# Side-chain substitutions in a minibinder against a DUF4440 domain-containing protein

The starting design is an 83-residue helical minibinder whose second and third helices lie across the β-strands of a DUF4440 domain-containing protein from Chloroflexota.

Target sequence: MDWVRFMNAGDVERLGSLFMPAAVWIPKDEPALEGWGAISGWFQRVFGSYQYQLSVSDPVVRFAGDWAVESARVLTIVAPLDGTESSTHNGAYTIIWRRRDDELWAIDRYIDDSG

Starting design: MTEEEEESIIDEIFAAYPDYREQQESLLDELVELLETDPNSPEFKEVLEKLKKLYRDAIELFERHRLRRRRRSSGAAAAAARR

The two are predicted to dock like this:
């Protein structure tokens, strides 16, 4: 999956190619990040300090019209770039995809369901 | 964690939660249909919370089994064994 690969590479530019300009990132128990400007700022901050390694288990995708919902459990290893101890998180995500006029799918909402 | 440990925990989750995949698929069907008919529906948030709970329950089982396996190396029932 492209978005996982780009997260694991810390590639903010390529992640940006997957997000709608008005996309919303909804963290667990925190205010939403609205628009690619806020989301990319968050990516730049975390990738400046951490290396991410995401492993997605058996994603499920459902489609209706111009919408798709993707969801799965995800195991995330977060390794600080300064070499201090990594952490491991067992969580989940839900992505709302929307079909654009050019027939490509882009992220409308990313819902972080981490524990 | 090894692939063998992960596979074993997944098997235990499905044994303890036999309709997990069906519930996941049904909730996603509801979510996507709500988006197509009314993307601002208050029902969307309600169904999303059910999906979050499904994952939360499964993740809790996963972590409990993972902690049990890690404590096998000592009788020290540190924080891990207290669960």
């Amino acid at each position: 999956m492209d978005w996982v690969r780009f997260m694991n590479a810390g590639d903010v530019e390529r992640l940006g190619s997957l997000f709608m300009p008005a996309a919303v990132w909804i963290p667990k128990d925190e205010p939403a990040l609205e628009g690619w400007g806020a989301i990319s700022g968050w990516f730049q901050r975390v990738f400046g300090s951490y290396q991410y390694q995401l492993s997605v288990s058996d994603p499920v995708v459902r489609f209706a019209g111009d919408w798709a919902v993707e969801s799965a459990r995800v195991l995330t290893i977060v390794a600080p770039l300064d070499g201090t101890e990594s952490s491991t998180h067992n969580g989940a995500y839900t992505i709302i995809w929307r079909r654009r006029d050019d027939e490509l799918w882009a992220i409308d909402r990313y819902i972080d369901d981490s524990g | 964690m090894t692939e063998e440990e992960e596979e074993s925990i997944i098997d235990e989750i499905f044994a303890a939660y036999p309709d997990y995949r069906e519930q996941q698929e049904s909730l996603l069907d509801e979510l996507v249909e709500l988006l197509e008919t009314d993307p601002n529906s208050p029902e969307f948030k309600e169904v999303l919370e059910k999906l979050k709970k499904l994952y939360r329950d499964a993740i809790e089982l996963f972590e409990r089994h993972r902690l049990r396996r890690r404590r096998r190396s000592s009788g020290a029932a540190a924080a891990a064994a207290r669960r």

Helix 2 covers the target's V60, R62 and V69, while helix 3 runs from its I96 and I111 toward N90. All structures and outcomes here are computed, not measured, with binding judged from predicted interfaces. Each step is built on, and compared with, the best design so far, called the incumbent.

Step 1. V32W enlarges a helix 2 valine that nestles against target R62, F63, A64, W67, A68 and V69. The variant ranks far worse. No reliable pose emerges, probably because the indole ring is too bulky for this closely packed site.

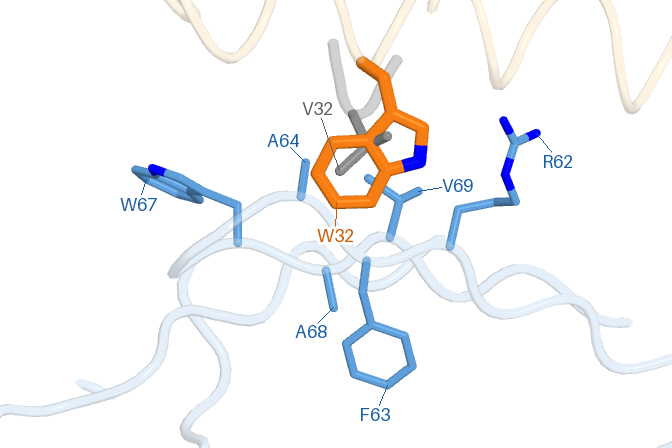
V32W beside target R62, A64, W67 and V69, with the old side chain gray, the new one orange and target residues blue. In every panel, a dashed line is a polar contact in that particular model; the text goes by what most predictions agree on, which may be fewer bonds.

Step 2. L31F+L48M+Y55D+F62M alters residues resting on target V69, I111, A92 and N90, respectively; binder Y55 also hydrogen-bonds to target S71. The combination is predicted to be strongly deleterious, and its placement is uncertain. Burying an aspartate could be costly, but no substitution is isolated.

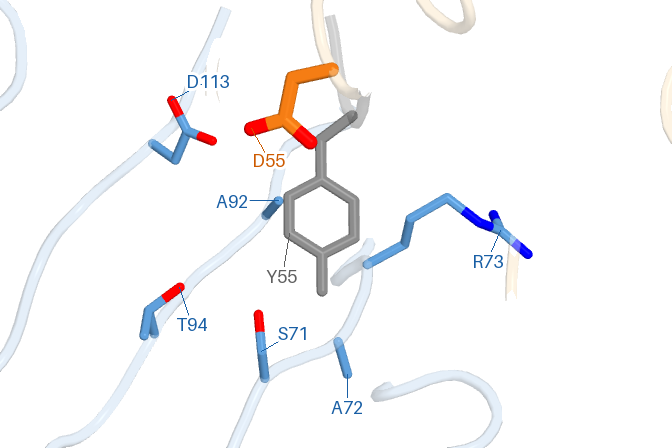
Y55D, overlaid on the earlier pose, near target S71, R73, A92 and D113.

Step 3. L48F+L51A+Y55F+I59N changes helix 3 where it meets target I111, grazes T94, bonds to S71 and covers N90 and G91. This design scores far below the incumbent and has no dependable docking. The reshaped hydrophobic face, the missing tyrosine hydroxyl, or both may be responsible.

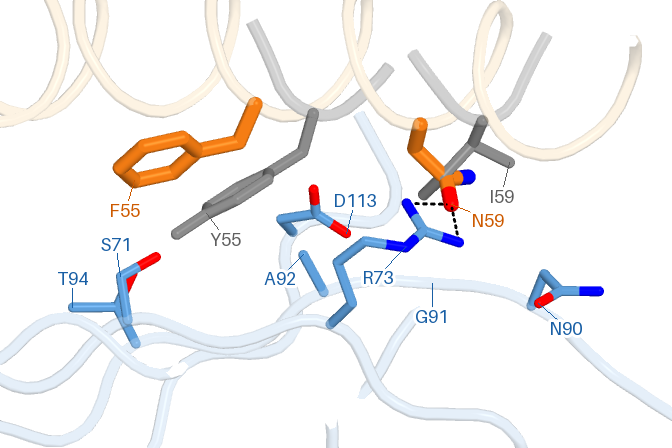
Y55F and I59N with target S71, R73, N90 and A92.

Step 4. In E6R+R21K+L51F, the old residues brush target S57, lean on V60 and skim S71 and T94, respectively. The modelled interaction gets much weaker, leaving no trustworthy pose. The former contacts are too light to explain this, although phenylalanine might crowd the interface.

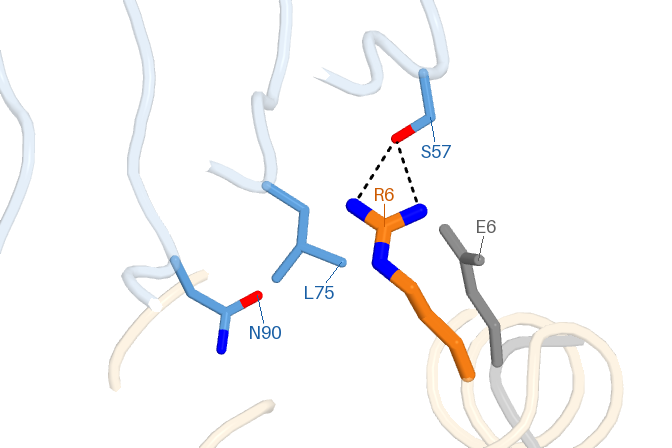
E6R near target S57, L75 and N90.

Step 5. I59N alone replaces the isoleucine lying on target N90 and G91. It is predicted to be neutral and is not retained. The asparagine hydrogen-bonds to target R73 and N90, while binder Y55 loses its packing on target A72 and R73. Polar gains seem to balance lost packing.

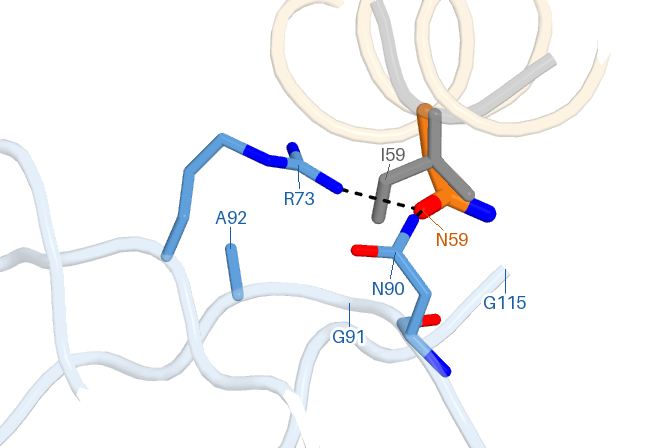
I59N among target R73, N90 and G91.

Step 6. E25R+P39K+R56G replaces a glutamate paired with target R62, a loop proline just reaching target W67 and R109, and an arginine with no steady partner. The result ranks far worse and cannot be placed with confidence. New positive charges near target arginines may be repelled, and glycine may loosen helix 3.

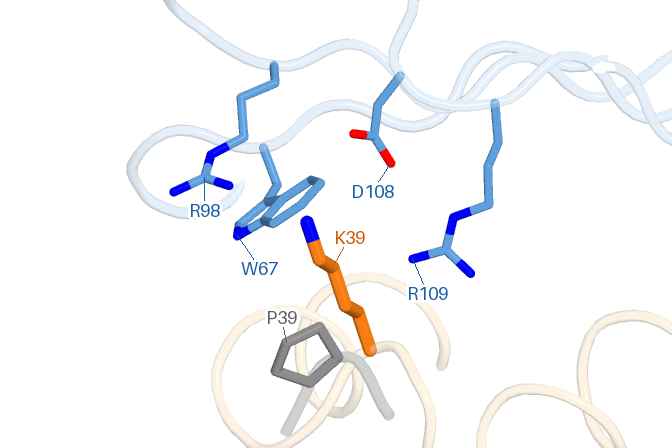
P39K, overlaid on the earlier pose, near target W67 and R109.

Step 7. Q24I+L35F+Y55F+F62M affects contacts with target V60, with W67 and I96, with S71 and A92, and with N90, respectively. The variant falls far below the incumbent, without a credible pose. As in step 3, a leucine grows into phenylalanine and a hydroxyl disappears, so either could contribute.

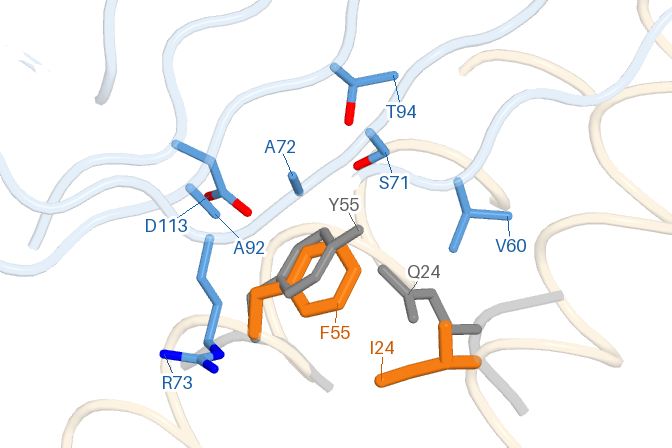
Y55F and Q24I, overlaid on the earlier pose, with target V60, S71 and A92.

Step 8. K52R replaces a helix 3 lysine lying against target D113. It ranks better and becomes the incumbent. The arginine forms a salt bridge with target D113, hydrogen-bonds to the D112 backbone and packs on I111. Its broad guanidinium group probably engages acid and backbone together more readily than lysine's amine, outweighing some packing lost elsewhere.

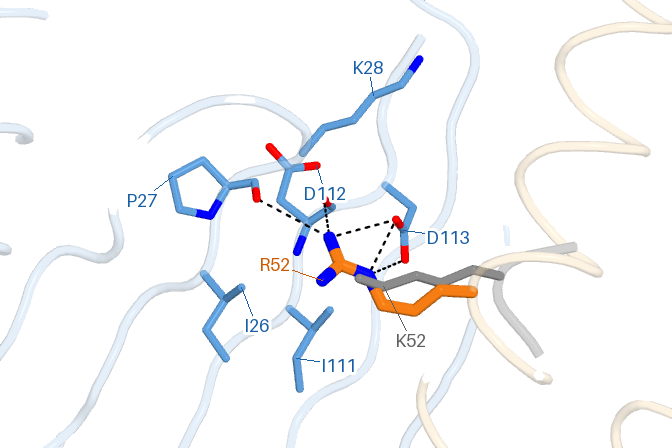
K52R beside target I111, D112 and D113.

Step 9. V32L+I59N+R72A+R82Y changes the valine in the target's R62–V69 patch, the isoleucine on target G91 and two arginines without stable contacts. The set is predicted to be beneficial and is carried forward. Binder L32 keeps the valine's partners, and N59 hydrogen-bonds to target R73 and the D113 backbone; the other new residues make no lasting contact. Fuller packing or the new bonds may help, though I59N alone was neutral earlier.

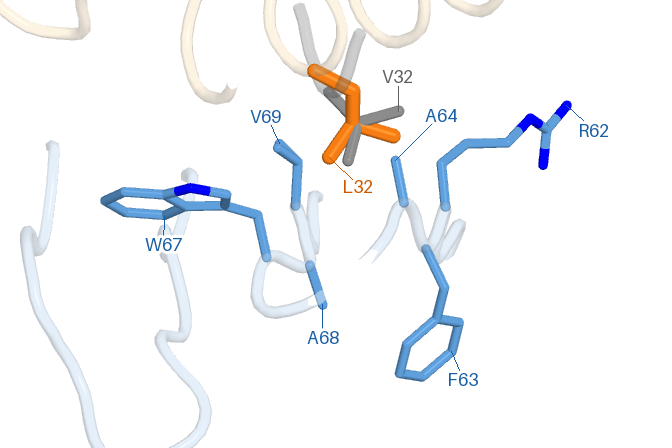
V32L against target R62, A64, W67 and V69.

Step 10. E6K+R21Q+L32H replaces a hydrogen-bond partner of target S57, a salt-bridge partner of D58 and the leucine in the R62–V69 patch. The modelled interaction becomes far weaker, with no settled pose. A polar ring may suit that largely nonpolar patch poorly, but the other substitutions could also matter.

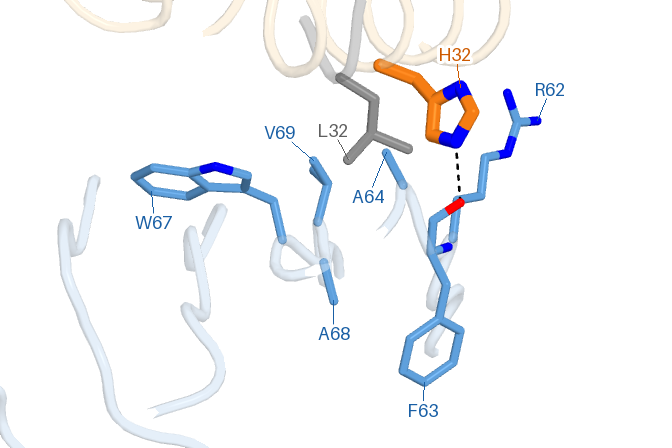
L32H with target R62, A64, W67 and V69.

Step 11. E6I+Q24R+F62T involves residues that bond to target S57, lightly touch V60 and S71, and rest on N90, respectively. It ranks worse. Binder R24 pairs with target D58 and T62 hydrogen-bonds to target N90, whereas I6 cannot keep the bond to S57. Binder L28 and Y55 also shift their packing, which may offset the polar gains.

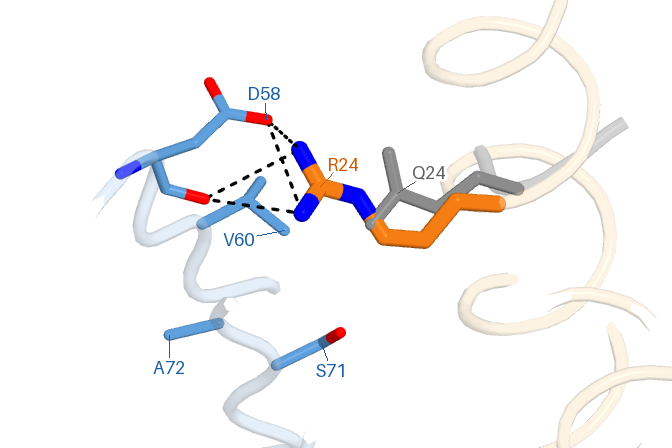
Q24R near target D58, V60 and S71.

Step 12. In Q24A+D29E+A58I+E63W, binder Q24 and A58 hardly reach the target, D29 pairs with target R62, and E63 hydrogen-bonds to target N90. The design scores far below the incumbent. Binder E29 preserves the salt bridge, W63 only packs on target N90, and R52 loses a bond to the target's P27 backbone. These losses may contribute but do not clearly explain so large a drop.

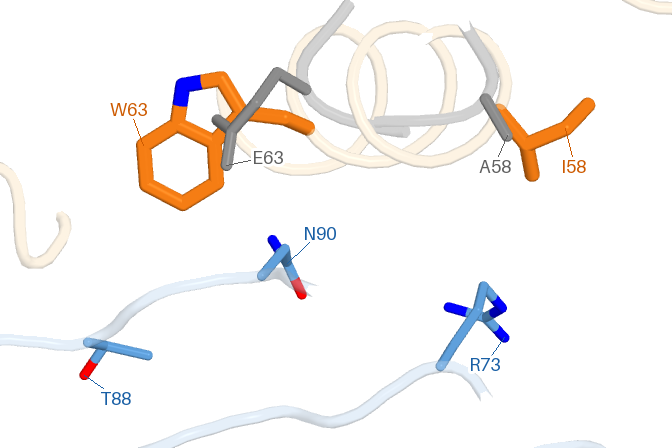
E63W and A58I with target R73, T88 and N90.

Step 13. E6D+L32P+E36D+F62M alters contacts with target S57, the R62–V69 patch, A64 and N90, respectively. The ranking is essentially unchanged, and the incumbent stays. Binder P32 retains much of the patch, D36 reaches target W67, and D6 bonds to target N90, while M62 loses contact and E25 loses its salt bridge. Proline's compact, nonpolar ring apparently fits, despite its usual cost to a helix.

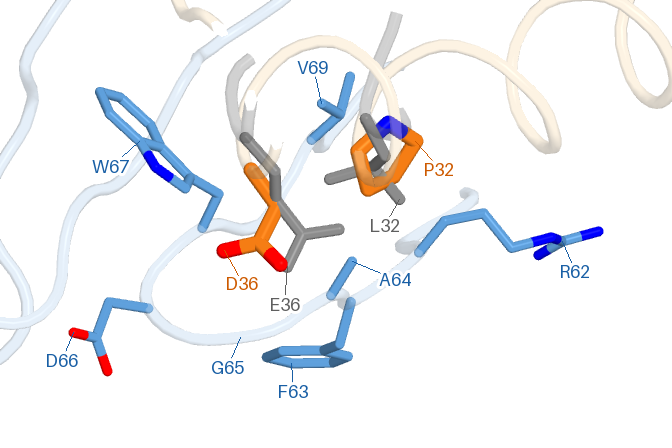
L32P and E36D beside target R62, A64, W67 and V69.

Step 14. Y55N removes the tyrosine that bonds to target S71 and packs on S71 and A92. It is predicted to be neutral and is not adopted. The asparagine still touches target A92 and makes a backbone hydrogen bond with R73, suggesting that the ring is dispensable when a polar contact remains.

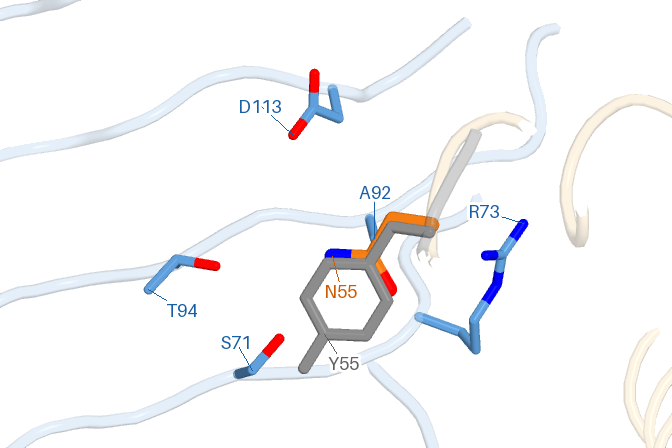
Y55N among target S71, R73 and A92.

Step 15. L32E+F44Y+R52K+R56Y replaces the leucine in the target's R62–V69 patch, a phenylalanine on target I96 and R109, and two arginines paired with target D113. The variant ranks far worse, and its docking is unresolved. Burying a carboxylate and undoing the beneficial K52R are both plausible causes.

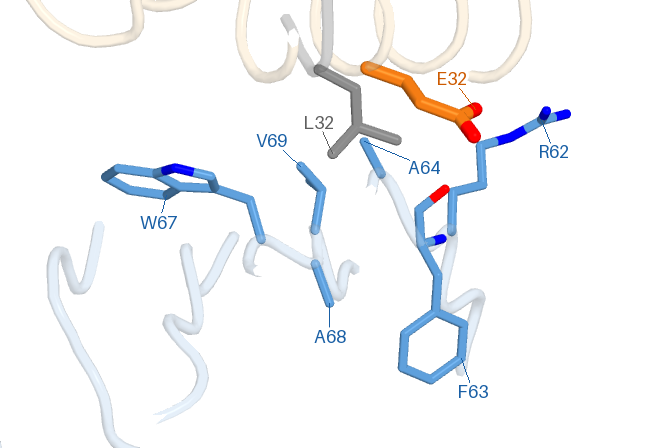
L32E against target R62, A64, W67 and V69.

Step 16. E7R+E36Q+A78V changes a glutamate resting on target A64, binder E36, and two residues with no persistent contact. It scores above the incumbent and replaces it. Binder R7 forms a salt bridge with target D58, and Q36 hydrogen-bonds to the target's A64 backbone; V78 remains unengaged. Binder E3 and E6 also gain contacts, so better anchoring of helix 1 may contribute, though no substitution is tested alone.

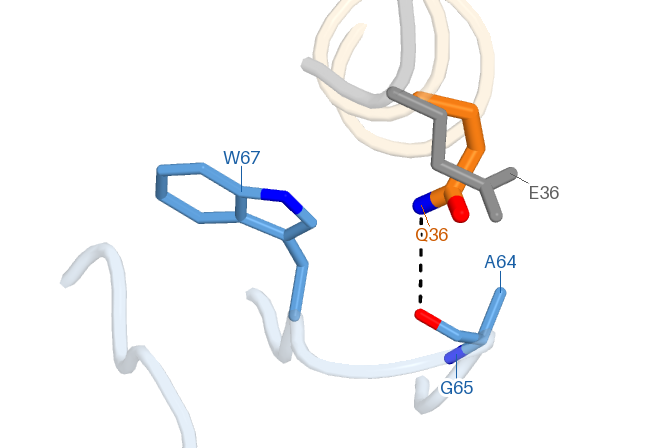
E36Q near target A64, G65 and W67.

Step 17. E3Q+E6L+Y20D+L32Y replaces residues that bond to target S55, bond to N90 while touching L75, graze R73, and fill the R62–V69 patch, respectively. The set is predicted to be strongly deleterious, yielding no convincing pose. Tyrosine may overfill the patch, as tryptophan seems to, and the helix 1 changes could add to the cost.

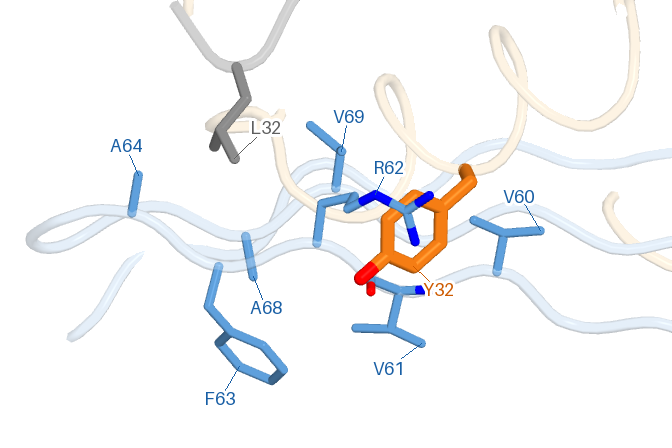
L32Y, overlaid on the earlier pose, with target R62, F63, A64 and V69.

The best design is that of step 16, which carries E7R+V32L+E36Q+K52R+I59N+R72A+A78V+R82Y. It ranks far better than the start, and its interface is predicted with confidence.

Final design: MTEEEERSIIDEIFAAYPDYREQQESLLDELLELLQTDPNSPEFKEVLEKLRKLYRDANELFERHRLRRRRASSGAAVAAAYR

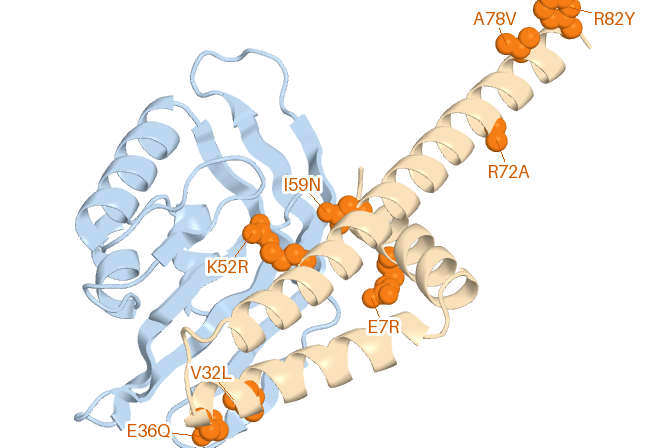
The final complex, with the target pale blue, the binder pale orange and side chains that differ from the start as orange spheres.

The predictions favor a compact aliphatic residue, leucine or valine, at binder position 32, facing the target's R62–V69 patch. They also favor arginine at binder position 52, against target D112 and D113, the only gain traced to a single substitution. The best design keeps binder L28, L35, F44 and L48 on the hydrophobic surface of target V60, V69, W67, I96 and I111, and acidic E25 and D29 beside target R62.

Around this core, the predictions support polar partners: binder R7 for target D58, Q36 for the A64 backbone and N59 for R73, although each is adopted within a group. Binder position 55 accepts tyrosine or asparagine. The clearest thing to avoid is tryptophan at binder position 32. Tyrosine, histidine or glutamate there, phenylalanine in place of interface leucines, and positive charge facing the target's arginines are also suspect, but that evidence comes only from combined substitutions.